# Tuning a nanobody against a DUF3168 protein

The target was a DUF3168 domain-containing protein from Rhodobacterales: MSTSIDLQTLIYERLVADARVHALVGDRIFDRMPADADYPCITFGPSDYSPDDMDCIEGRDETLQLDCWAVDHGRLRPAKEIADAVKKALHQFEADAGDSALITMTVEGVRVMRDRDGITGHGIVTVTANLEEA

The starting binder was a 121-residue nanobody: EVQLVESGGRLVRTGGSLRLSCAASGRNFSRYQVGWFRQAPGKEREVVAAIDDDGEVAWHADFVKGRFTISRDNAKNTVYLQMNSLKPEDTAVYYCAALASSSSSSLYQYWGQGTQVTVSS

The site centred on a largely helical stretch of the target, from Glu13 to Ala23. The binder's CDR1 offered Gln33 to target Asp18 and Ala19, while CDR2 gathered around target Arg20 and laid Trp59 against Ala19, His22 and Ala23. CDR3 met the target's Glu13, Arg14 and Ala17 and reached Asp96 on a strand. Residues are numbered sequentially along each chain, not by an antibody scheme.

All structures and binding effects here are computed estimates that only experiments could confirm. Each variant was made from the running best and compared with it.

1. The predicted outcome of L99Q for engagement of the target was a large loss. Leu99, in CDR3, had rested against target Ala17, and with glutamine there the binder had no reliable placement. A polar amide was probably a poor partner for alanine's methyl group. The starting design remained the running best.

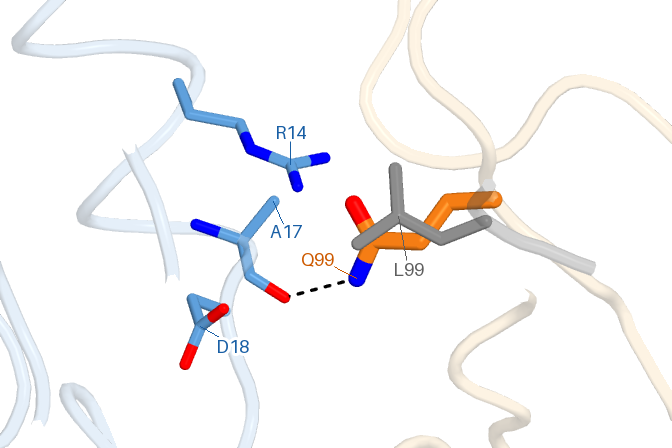
L99Q, with the old side chain in gray, the new one in orange, and target Arg14, Ala17 and Asp18 in blue. The close-ups each come from a single predicted structure, whose polar contacts are dashed; a bond that most other predictions lack is treated as absent in the text.

2. Once D52A was made, the binder was expected to bind the target better. Asp52, in CDR2, had formed a salt bridge with target Arg20, which alanine still touched. Binder Gln33 also traded its hydrogen bond to target Asp18 for one to the Ala17 backbone, and settled against Ala19. With the binder's Asp53 and Asp54 next door, removing a charge may have eased repulsion within the loop. D52A was carried forward.

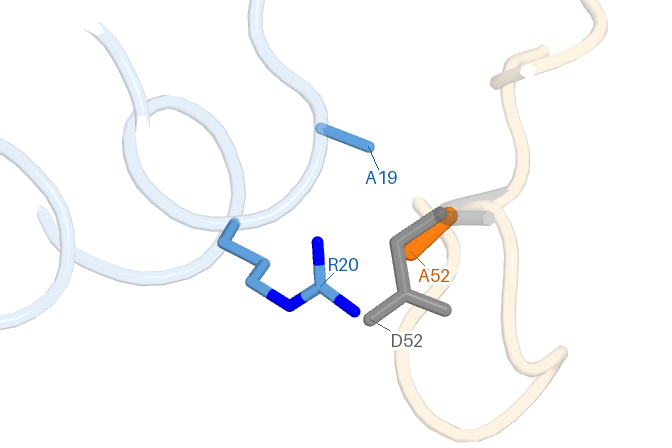
D52A beside target Ala19 and Arg20.

3. The D53P variant bound far worse, according to the prediction. Asp53, in CDR2, had also made a salt bridge with target Arg20, but this time no convincing complex emerged. The missing charge could have been responsible, as could proline's restriction of the loop backbone.

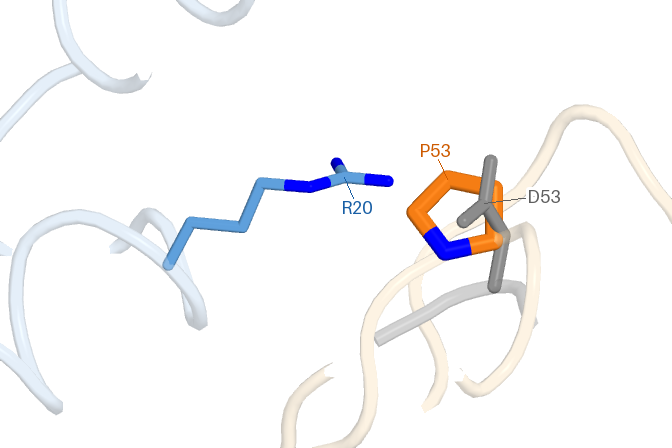
D53P beside target Arg20.

4. With D53W and V57D together, modelled affinity was far lower than that of the running best. Both CDR2 residues had engaged target Arg20, Asp53 through its charge and Val57 through nonpolar contact, and the variant could not be placed with confidence. An acid at 57 apparently did not stand in for the one removed at 53, though either mutation could have done the damage.

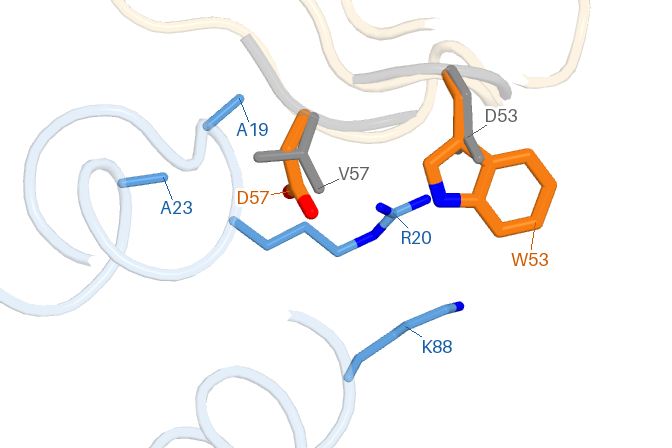
D53W and V57D laid onto the earlier design's pose, with target Ala19, Arg20, Ala23 and Lys88.

5. With Q33N in place, predicted binding fell sharply. Gln33, in CDR1, had hydrogen-bonded to the backbone of target Ala17 and Ala19 while lying against Asp18 and Ala19. The variant had no dependable binding geometry. Asparagine carries the same amide on a chain one carbon shorter, so reach was the likely problem.

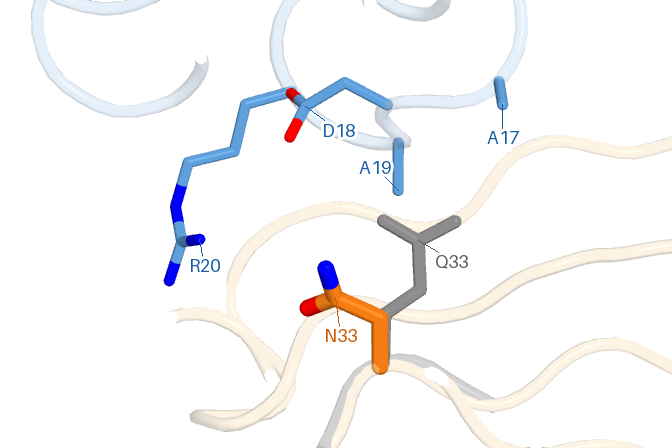
Q33N overlaid on the earlier design's pose, with target Ala17, Asp18, Ala19 and Arg20.

6. Our model suggested that A50K and V57Y together enhanced recognition of the target. In CDR2, Ala50 had only grazed target Ala19, whereas lysine hydrogen-bonded to His22 and the backbone of Val16 and Ala17. Binder Tyr57 kept valine's contact with target Arg20, spread onto Ala23, Leu24 and Glu81, and hydrogen-bonded to that glutamate. Among nearby shifts, binder Gln33 switched back from target Ala17 to Asp18, and binder Ala100 regained a backbone hydrogen bond to target Arg14. Both longer side chains plausibly helped by reaching new polar partners, but their contributions were not separated. Both were kept.

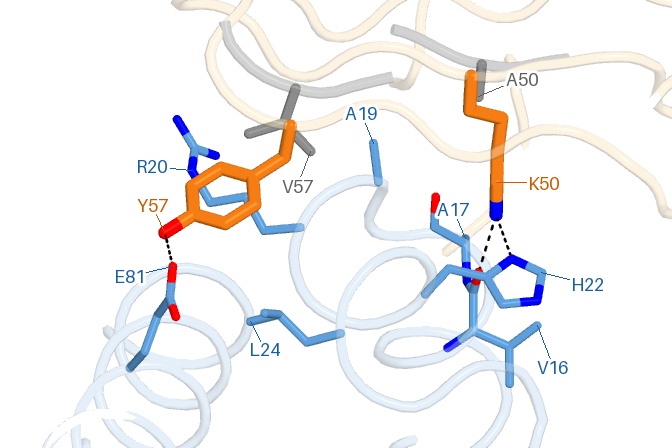
A50K and V57Y among target Val16, Ala17, Arg20, His22, Leu24 and Glu81.

7. The computed outcome of S103G was essentially no change. Ser103, in CDR3, had brushed target Glu94, and glycine made a backbone-to-backbone hydrogen bond with it. Greater loop flexibility may have offset that bond. The running best kept its serine.

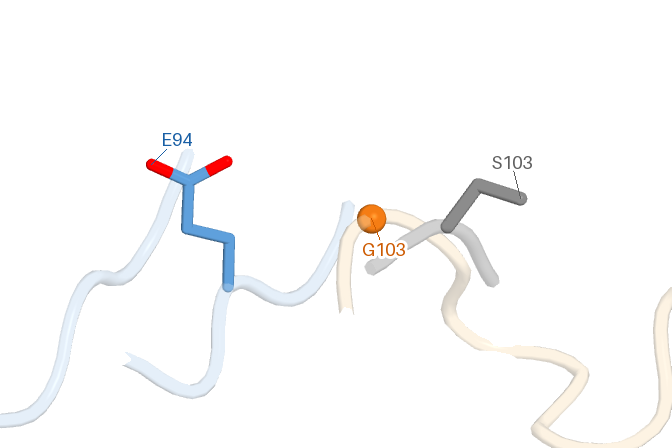
S103G beside target Glu94.

8. When Y57L was made, the binder was predicted to bind worse. Leucine still touched target Arg20 and Leu24, but lost Ala23 and Glu81, including the hydrogen bond. The backbone bond from binder Ala100 to target Arg14 also disappeared. Hydrophobic contact alone seemed a poor substitute for tyrosine's long ring and hydroxyl tip, and Tyr57 stayed.

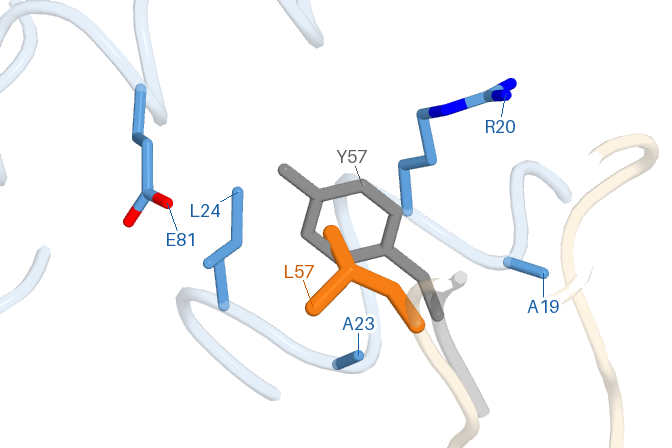
Y57L with target Ala19, Arg20, Ala23, Leu24 and Glu81.

9. The variant carrying K50V and W59T bound far worse, by the computed estimate. In CDR2, Lys50 had hydrogen-bonded to the target's backbone and His22, while Trp59 had bonded to His22 and covered both it and Ala23. No trustworthy arrangement remained. These short, branched replacements probably could not span the gap, though the loss could not be assigned to either alone.

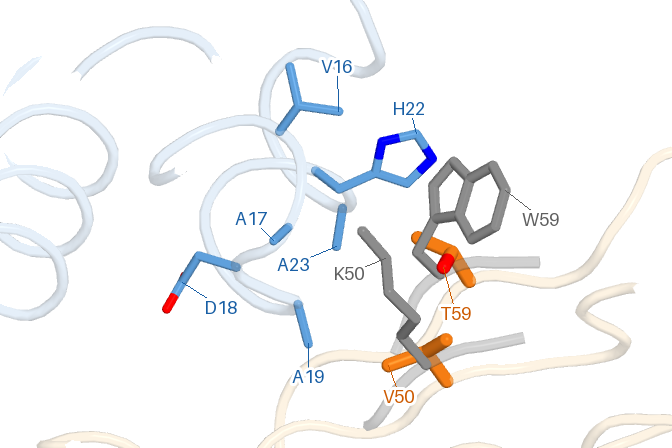
K50V and W59T near target Val16, Ala17, His22 and Ala23.

10. For D54E with S106N, predicted affinity was far lower than that of the running best. Asp54, in CDR2, had formed a salt bridge with target Arg20, but glutamate found no lasting partner despite its identical charge. In CDR3, position 106 kept target Arg14 and exchanged Glu13 for Phe93. Binder Ala52 also lost touch with target Arg20, and a backbone hydrogen bond to target Arg14 passed from binder Ala100 to Ser105. A disturbed fit around Arg20 was one plausible cause, but neither mutation was tested alone.

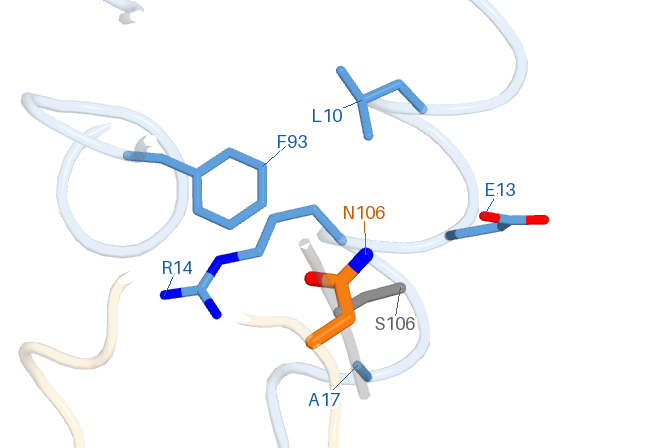
S106N with target Leu10, Glu13, Arg14, Ala17 and Phe93.

11. With A52F and Y108K in place, modelled binding fell steeply. Ala52, in CDR2, had sat against target Arg20, and Tyr108, in CDR3, had lightly touched target Ala17. The variant yielded no credible complex. Phenylalanine may have been too bulky for the space beside Arg20, although replacing the binder's Tyr108 with a charged residue could also have mattered.

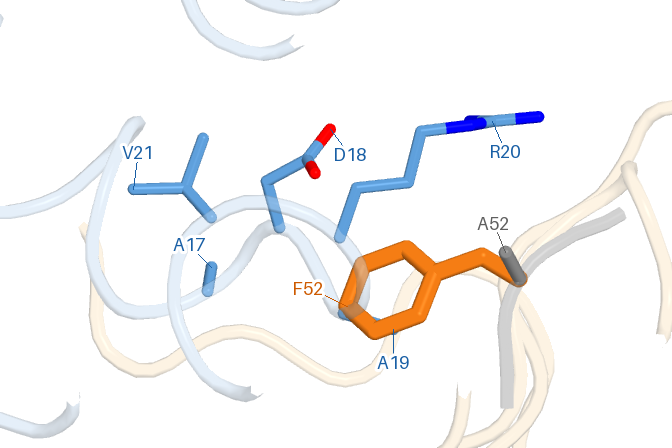
A52F laid onto the earlier design's pose, with target residues Ala17 through Val21.

12. Our model suggested that D53Q and D54Y together hindered recognition of the target. Each CDR2 aspartate had formed a salt bridge with target Arg20. Afterwards, binder Gln53 only skimmed the arginine and Tyr54 made no consistent contact. The result fitted a preference for negative charge here, without showing which aspartate mattered more.

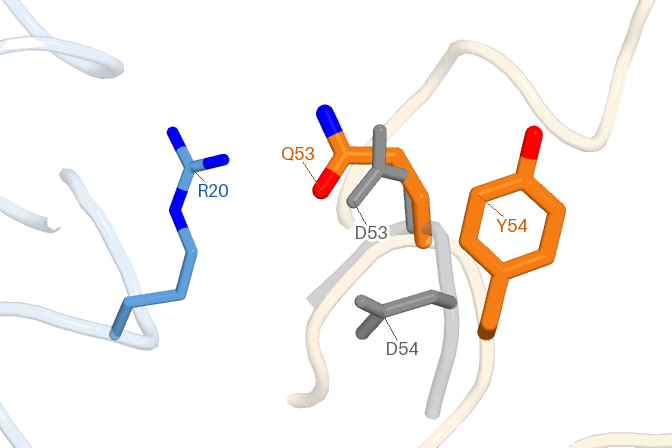
D53Q and D54Y beside target Arg20.

13. The predicted outcome of L99V was a large loss. Binder Leu99 had leaned on target Ala17, and valine left the complex without a well-defined arrangement. Since glutamine had also fared badly, the position seemed to need leucine's length and shape as well as its nonpolar character. So modest a contact did not fully explain so large an effect.

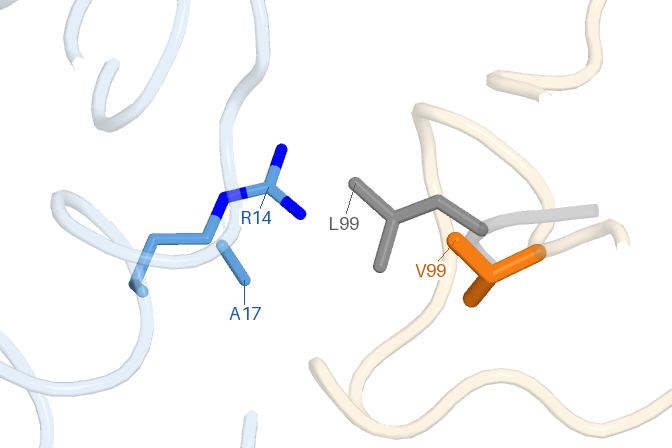
L99V near target Arg14 and Ala17.

14. Once S102R was made, the binder was expected to bind better. Ser102, in CDR3, had hardly reached target Glu94, whereas arginine lay along it and formed a salt bridge with Asp96. Neighbouring binder Ser103 gained contact with target Phe93 and Ala95, plus a backbone-to-backbone hydrogen bond with Asp96. A long, positive side chain likely suited this acidic strand and drew the loop against it. S102R joined the running best.

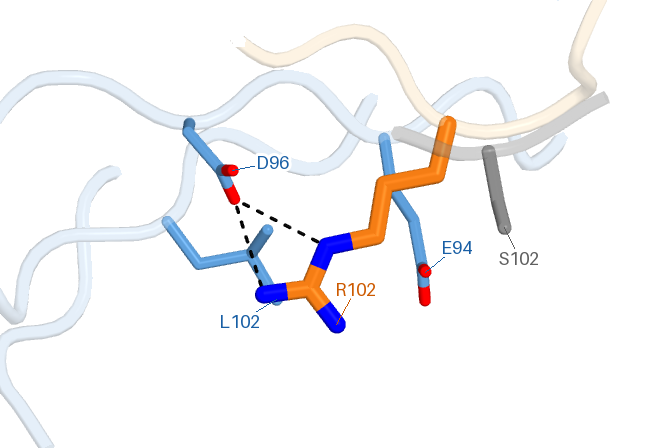
S102R with target Glu94, Asp96 and Leu102.

15. The W59Y variant bound about equally well in the prediction. Tyrosine covered target His22 and Ala23 just as tryptophan had, suggesting that either aromatic side chain offered enough surface at this CDR2 position. The running best retained Trp59.

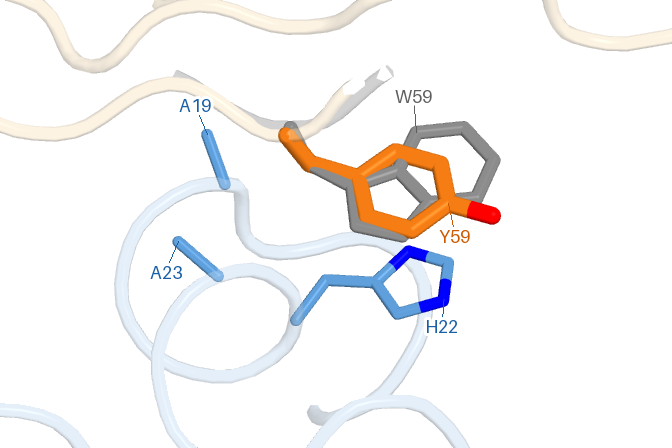
W59Y against target Ala19, His22 and Ala23.

16. The S104N variant's computed affinity was about the same as that of the running best. Both serine and asparagine touched target Asp96 from CDR3. Binder Ser106 gained contact with target Glu13 and Arg14, while binder Ser103 lost target Phe93 and Ala95, perhaps an even trade. The mutation was not kept.

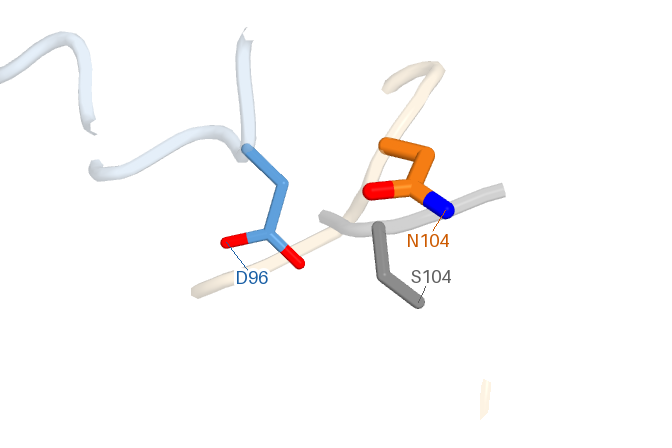
S104N beside target Asp96.

The best design overall combined A50K, D52A, V57Y and S102R. It had a confidently modelled interface and was predicted to bind far better than the start.

Its sequence was: EVQLVESGGRLVRTGGSLRLSCAASGRNFSRYQVGWFRQAPGKEREVVAKIADDGEYAWHADFVKGRFTISRDNAKNTVYLQMNSLKPEDTAVYYCAALASRSSSSLYQYWGQGTQVTVSS

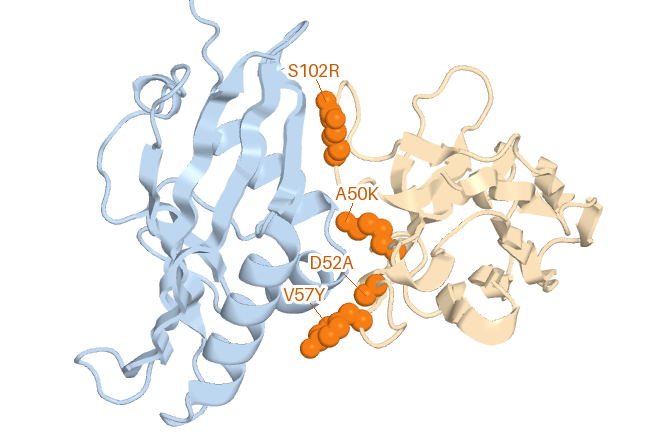
The whole final complex, with the target in pale blue, the binder in pale orange and the side chains that differ from the start as orange spheres.

What did this target want from a binder? Around target Arg20, the predictions favored a small alanine at binder position 52 and aspartates at 53 and 54. Along the rest of the helical site, they favored side chains long enough to make hydrogen bonds: Gln33 and Lys50 to the target's backbone, and Tyr57 to its Glu81. They also favored leucine at 99 and an aromatic residue at 59, either tryptophan or tyrosine, over target His22 and Ala23. At the target's acidic strand, the preference was for arginine at binder position 102, with some tolerance for small changes at 103 and 104.

The predictions argued against shortening Gln33, replacing Tyr57 with leucine, putting proline at 53, or making Leu99 polar or shorter. On the less certain evidence of paired mutations, they also discouraged bulk at 52, replacing the aspartates at 53 and 54, and trimming Lys50 and Trp59. Even conservative swaps such as Q33N and L99V carried large predicted costs, so at this site a side chain's reach appeared to matter as much as its chemistry.